# Recognition of an RNA polymerase omega subunit by an antibody Fv

A lysine near the end of the target chain offers a binder a positive charge, a hydrocarbon stem and an accessible backbone, and the starting antibody Fv uses all three. The target is DNA-directed RNA polymerase subunit omega from Halobacteroidaceae, or possibly one domain of it.

Target sequence: MLAGINKDEVLEKCGGSTFIASVIAAKRAREIHQEKNELLDEEEYNGVTPVSKAYEEIIAGKIKPKE

Starting Fv: VH: QVQLQESGPGLVKPSETLSLTCTVSGGSVSSSNYLWGWIRQPPGKGLEWIGSIDYSGTANYNPSLKSRVTISVDTSKNQFSLKMNSMTAADTAVYYCARAKKPYRSGDLQIYTGDIIYWGQGTLVTVSS VL: QSALTQPPSVSGAPGQRVAISCTGSSANIGAGYGVHWYQQLPRTAPKLLIYGNDQRPSGVPDRFSGSQSGTSASLVITGLQPEDEADYFCQSYDDSINGLVFGTGTKVTVL

Numbering runs sequentially along each chain and follows no antibody convention. Every structure and every effect on binding described here comes from computation, not experiment.

That lysine, target K62, pairs its backbone with heavy-chain Y112, forms a salt bridge with heavy-chain D115 and rests against light-chain Y51. The long CDR-H3 loop supplies most of the interface, reaching the target's helix from I24 to E31, its loop from N37 to D41 and its tail from K62 to K66. Each variant is built on the template, meaning the best design so far.

## Heavy-chain N33→W and S106→P, light-chain Y51→W

Heavy-chain N33 lies against target N37, while S106 hydrogen-bonds to target E31 and, through its backbone, K66. Light-chain Y51 touches target K62 and bonds to the backbone of A60. Replacing all three is predicted to be strongly deleterious. No reliable bound structure emerges, so the cause is uncertain, though bulky tryptophans or a proline-constrained loop could disturb the fit.

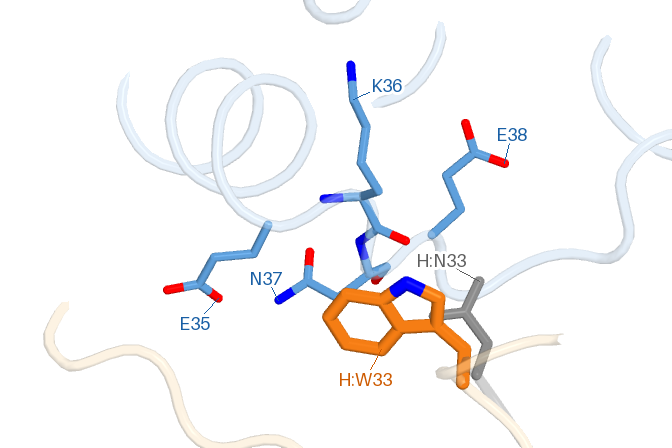
Heavy-chain N33→W is laid onto the earlier pose near target E35, K36, N37 and E38, with the old side chain gray, the new one orange and target residues blue. Throughout, dashed lines are the polar contacts of just the one model drawn; the discussion ignores those that don't recur across predictions.

## Heavy-chain Y112→R

Heavy-chain Y112 pairs with the backbone of target K62 and leans on K64. With arginine here, the variant underperforms badly in silico and cannot be placed on the target with confidence. A positive charge near two lysines may be unwelcome in this version of the loop, but no contacts are available to confirm that. The starting design remains the template.

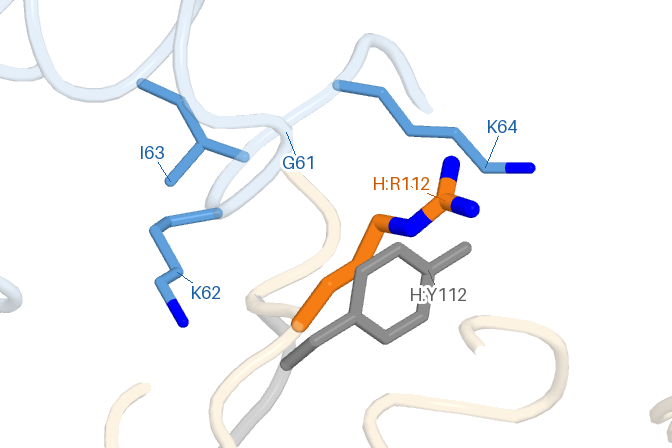
Heavy-chain Y112→R is shown with target G61, K62, I63 and K64.

## Heavy-chain L109→F, Q110→L, Y112→R and I117→R

Heavy-chain L109 touches target I24 and R28. Q110 and Y112 pair with the target backbone at K64 and K62 respectively, and both rest on K64, while I117 has no steady partner. The four swaps together are predicted to be beneficial, and this variant becomes the template.

F109 extends the packing to target K27, E31 and I63. L110 keeps its backbone bond and adds contact with target K66, R112 settles against target K62, and R117 forms salt bridges with target D41 and E44. Broader packing and new charge pairs probably outweigh the hydrogen bonds lost elsewhere to target E31 and E35. No single swap can take the credit, but Y112→R, harmful alone, is evidently tolerated in this company.

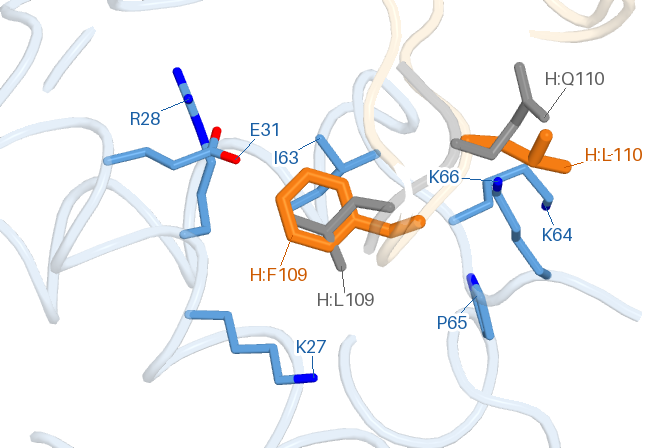
Heavy-chain L109→F and Q110→L appear beside target K27, R28, E31 and I63 to K66.

## Heavy-chain F109→L, L110→I and R112→Y, light-chain Y33→L

Heavy-chain F109 spans the target's helix and I63, L110 and R112 follow its tail, and light-chain Y33 makes no steady contact. This variant underperforms the template in silico. L109 no longer reaches target E31 or I63, although I110 and Y112 preserve the backbone pairing. Heavy-chain D108 also loses a salt bridge with target K27. The hydrogen bonds regained by heavy-chain Y104 and S106 apparently do not compensate.

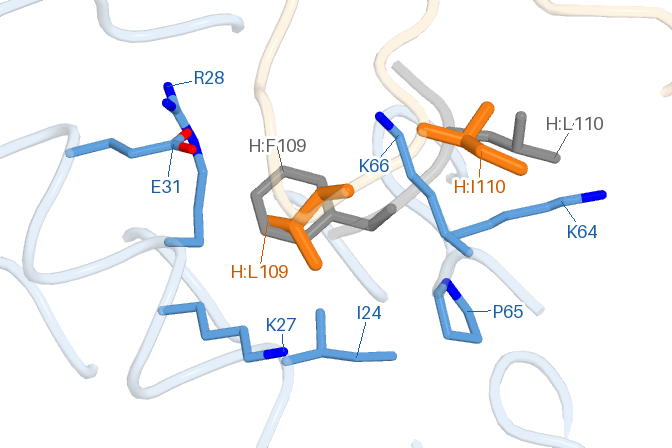
Heavy-chain F109→L and L110→I are drawn with target I24, K27, R28, E31 and K64 to K66.

## Heavy-chain A100→Y, light-chain G32→D and D95→Y

None of the three original residues touches the target steadily. The prediction for the swaps is beneficial, and all are carried into the template. The new side chains make no steady contact either. Elsewhere, heavy-chain N33 and K101 gain hydrogen bonds to the target backbone at E38 and L40, and heavy-chain Y118 gains one to target E43. The effect may be indirect, through the way the binder's loops sit.

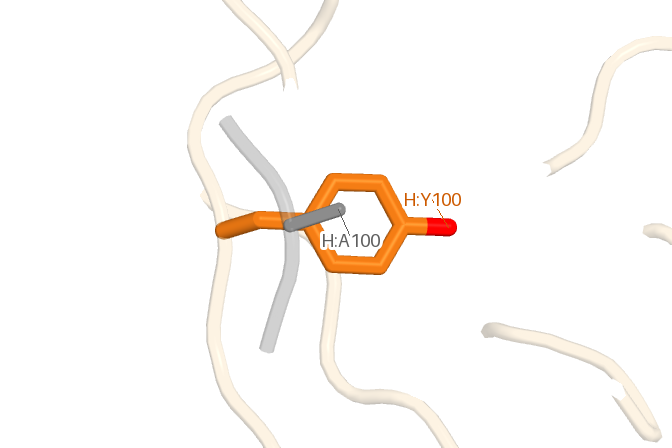
Heavy-chain A100→Y is shown with no target residue near enough to draw.

## Heavy-chain R99→H, K101→L, D108→W and R112→N

Heavy-chain R99 and D108 form salt bridges with target D41 and K27 respectively. K101 bonds to the target backbone at E38 and L40, and R112 lies along target K62. Exchanging these charged residues is predicted to be deleterious.

H99 loses steady contact, while L101 and W108 keep only packing, on target L39 and K27. N112 adds a bond to the backbone of target G61. The lost salt bridges and lysine hydrogen bonds probably cost more than this addition repays.

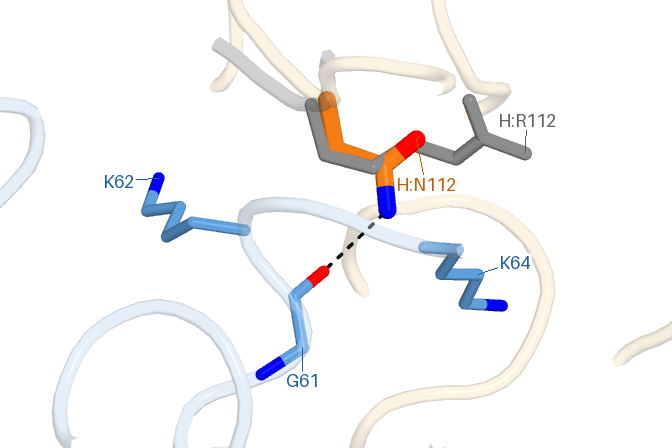
Heavy-chain R112→N sits beside target G61, K62 and K64.

## Heavy-chain S106→Y, G107→Q and T113→N, light-chain D54→P

Heavy-chain S106 bonds through its backbone to target K66, which G107 only grazes. Heavy-chain T113 and light-chain D54 have no steady contact in this template. In silico, the variant underperforms by a wide margin.

Y106 rests on target E31, and Q107 and N113 bond to target K66 and K62. However, heavy-chain L110 loses its packing on the tail, and R117 loses its salt bridge to target D41. Larger residues in place of serine and glycine may reshape the loop at the expense of existing contacts.

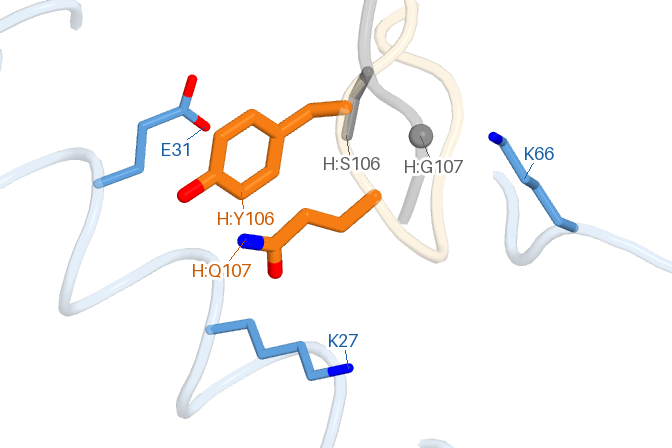
Heavy-chain S106→Y and G107→Q are shown with target K27, E31 and K66.

## Heavy-chain N33→K, Y34→R, F109→Y and L110→F

Heavy-chain N33 touches target N37 and bonds to the E38 backbone, and Y34 hydrogen-bonds to target D41. F109 covers the target's helix and I63, while L110 lies on target K64 and K66. The combination is predicted to be deleterious.

R34 forms a salt bridge with target D41, Y109 adds a hydrogen bond to target E31, and F110 keeps the leucine's contacts. Bonds to the target backbone at E38 and L40 disappear, however. A looser hold on that loop may explain the result, although the four effects cannot be separated.

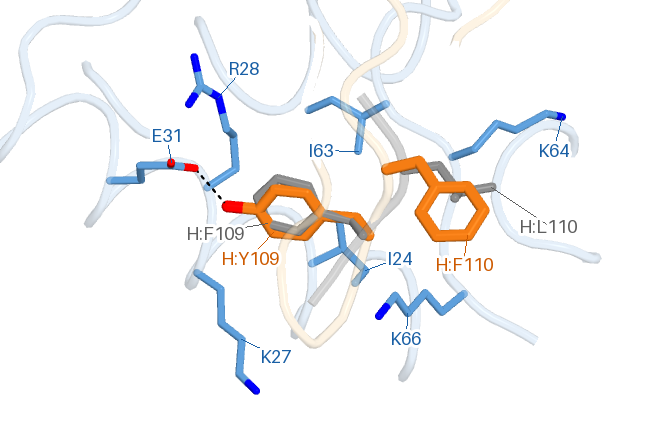
Heavy-chain F109→Y and L110→F appear among target I24, K27, R28, E31, I63, K64 and K66.

## Heavy-chain S106→Q, I111→Q and R117→K

Heavy-chain S106 makes its backbone bond to target K66, I111 rests on target L39, and R117 bridges target D41 and E44. A strongly deleterious effect is predicted. Q106 loses the bond and merely brushes target E31, whereas Q111 still meets L39 and K117 keeps both salt bridges. Heavy-chain L110 and R112 lose packing on target K64 and K62. This suggests a poorer fit along the tail, but the contacts only partly explain so large a loss.

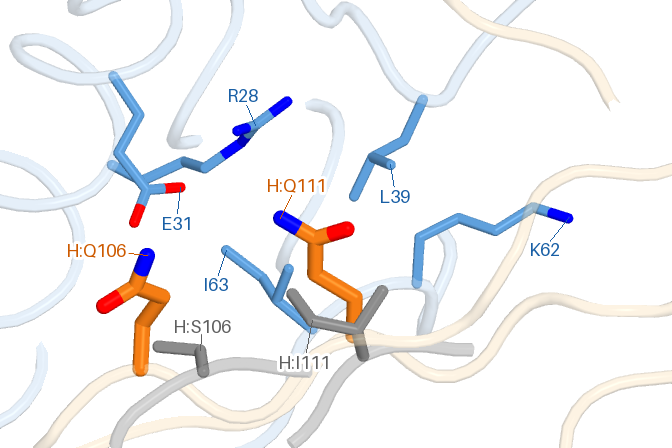
Heavy-chain I111→Q and S106→Q are drawn near target R28, E31, L39, K62 and I63.

## Heavy-chain D108→F, F109→H, R112→G and Y118→D

Heavy-chain D108 pairs with target K27, F109 covers the adjoining helix surface, R112 follows target K62, and Y118 bonds to target E43. This variant underperforms severely in silico and yields no dependable pose. Possible causes include the removal of a salt bridge, a more flexible backbone at glycine, and an aspartate placed near an acidic patch.

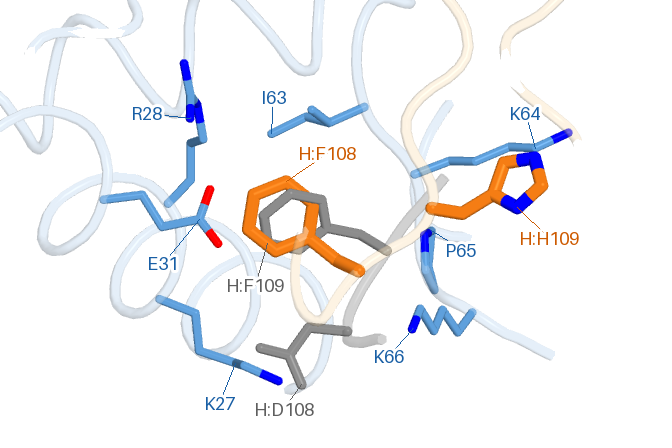
Heavy-chain F109→H and D108→F are shown with target K27, R28, E31 and I63 to K66.

## Heavy-chain Y104→F

Heavy-chain Y104 hydrogen-bonds to target R28 and E31 and lies against E31. Removing its hydroxyl is predicted to be neutral, and the template keeps tyrosine. F104 packs instead against target N37 and L39, which plausibly offsets the lost bonds.

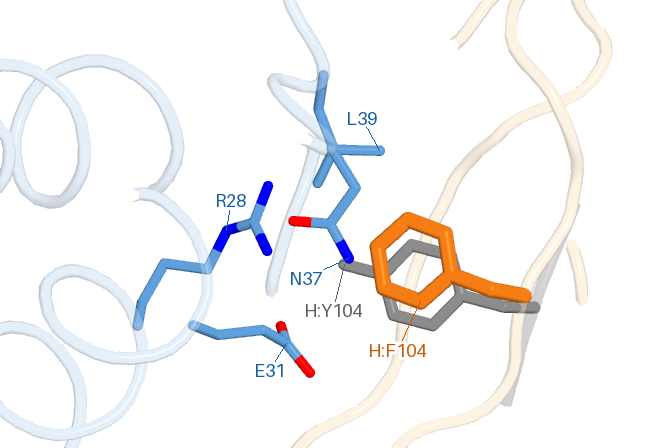
Heavy-chain Y104→F appears with target R28, E31, N37 and L39.

## Heavy-chain F109→Y

Heavy-chain F109 contacts target I24, K27, R28 and I63. With a hydroxyl added to this ring, the variant outperforms the template in silico and replaces it. Y109 retains that packing and gains a hydrogen bond to target E31, the likely source of the benefit. The same swap appeared earlier beside heavy-chain N33→K, Y34→R and L110→F, where its companions apparently masked its value.

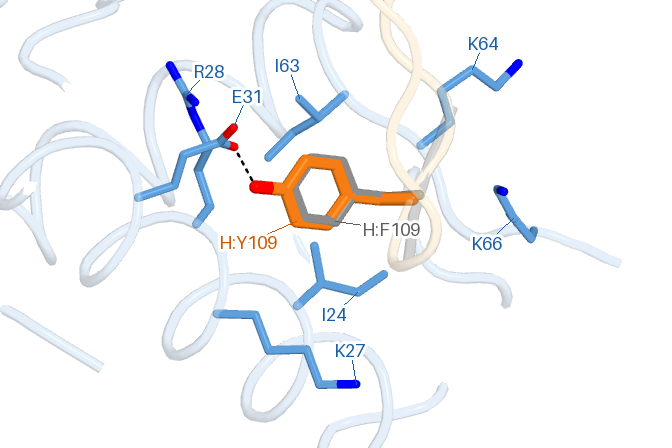
Heavy-chain F109→Y is shown among target I24, K27, R28, E31 and I63.

## Heavy-chain Y109→L

Heavy-chain Y109 now combines ring packing with a bond to target E31. Returning to leucine is predicted to be deleterious. L109 touches only target I24 and R28, giving up K27, I63 and the hydrogen bond. Hydrophobicity alone seems insufficient here, since leucine lacks both the reach of the ring and a polar tip.

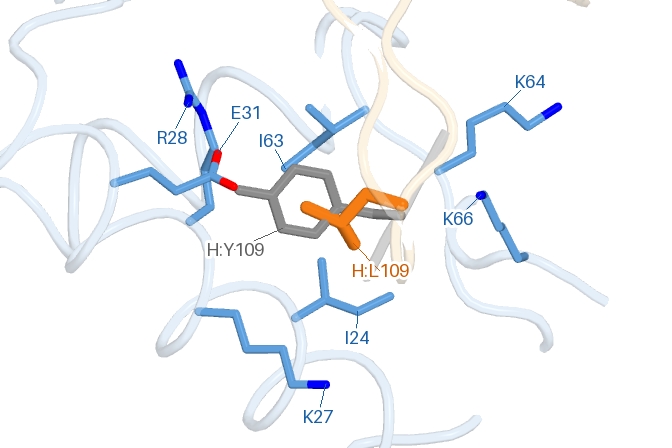
Heavy-chain Y109→L is shown among target I24, K27, R28, E31 and I63.

## Heavy-chain I111→Q

Heavy-chain I111 makes a nonpolar contact with target L39. The glutamine variant underperforms in silico. Q111 leaves L39 and only skims target K62 and I63. Glutamine did keep the L39 contact in the earlier three-swap variant, which also fared poorly, so an amide is probably a poor substitute for a branched hydrocarbon even when it stays in place.

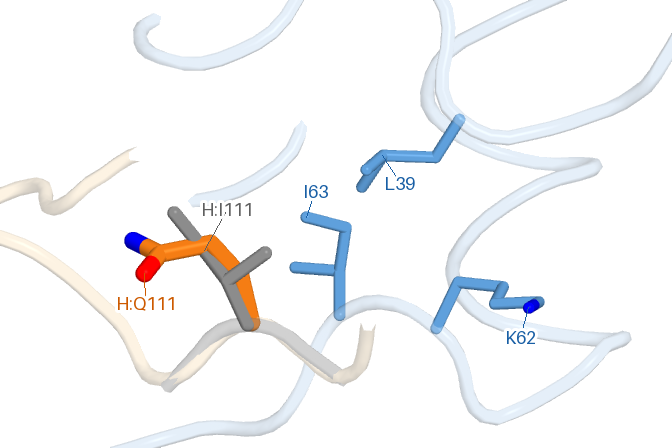
Heavy-chain I111→Q is drawn with target L39, K62 and I63.

## Heavy-chain K101→N, R112→Y and D115→F

Heavy-chain K101 bonds to the target backbone on either side of L39. R112 lies along target K62, and D115 pairs with that lysine's charge. These swaps are predicted to be highly deleterious, leaving the template unchanged.

Y112 preserves the backbone pairing and touches target K62 and K64, but N101 and F115 scarcely reach the target. Asparagine is probably too short to replace the lysine, and phenylalanine cannot form a salt bridge. Some contacts with target K36, E43 and E44 also lapse.

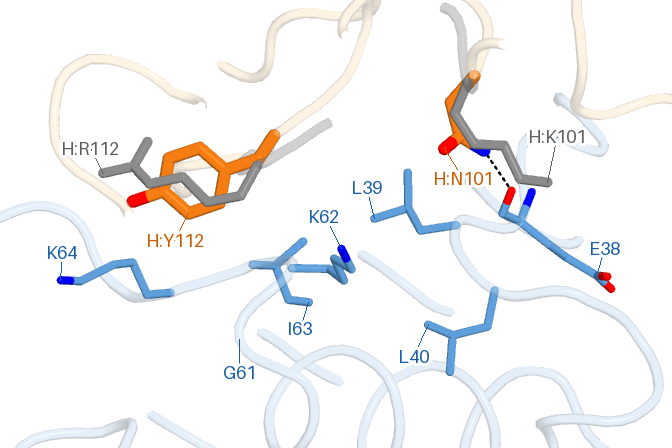
Heavy-chain R112→Y and K101→N appear with target E38 to L40 and G61 to K64.

## The resulting design

The best design is the template produced by the lone F109→Y swap, and it far outperforms the starting Fv in silico. Relative to the start, it carries heavy-chain A100→Y, L109→Y, Q110→L, Y112→R and I117→R, with light-chain G32→D and D95→Y. Its interface is modelled with confidence, though real binding is untested.

Final Fv: VH: QVQLQESGPGLVKPSETLSLTCTVSGGSVSSSNYLWGWIRQPPGKGLEWIGSIDYSGTANYNPSLKSRVTISVDTSKNQFSLKMNSMTAADTAVYYCARYKKPYRSGDYLIRTGDIRYWGQGTLVTVSS VL: QSALTQPPSVSGAPGQRVAISCTGSSANIGADYGVHWYQQLPRTAPKLLIYGNDQRPSGVPDRFSGSQSGTSASLVITGLQPEDEADYFCQSYDYSINGLVFGTGTKVTVL

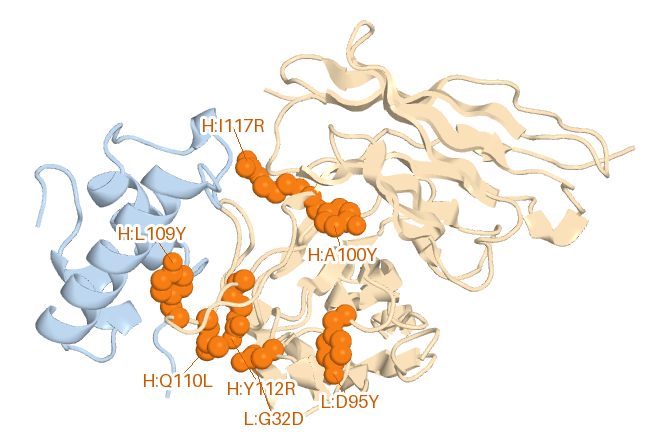
The whole final complex shows the target in pale blue and the binder in pale orange, with side chains that differ from the start as orange spheres.

## What this target wants from a binder

The clearest predicted preferences come from single swaps. At heavy-chain 109, the predictions favor an aromatic ring across target I24, K27, R28 and I63, with a hydroxyl for E31: tyrosine outperforms both phenylalanine and leucine. At heavy-chain 111, they favor nonpolar isoleucine over glutamine beside target L39. Heavy-chain 104 accepts either tyrosine or phenylalanine.

Grouped swaps support the rest less directly. The favored designs pair the backbone of heavy-chain 110 and 112 with target K64 and K62, and use the long heavy-chain K101 to reach the backbone around target L39. They also match charges locally, with heavy-chain R99 and R117 facing the target's acidic D41 and E44 patch, and heavy-chain D108 and D115 facing target K27 and K62.

The predictions disfavor combinations that strip out these charges or put proline or larger residues at heavy-chain 106. They also disfavor arginine at heavy-chain 112 as a lone change to the starting loop, so that residue is best kept with the neighbors it arrived with.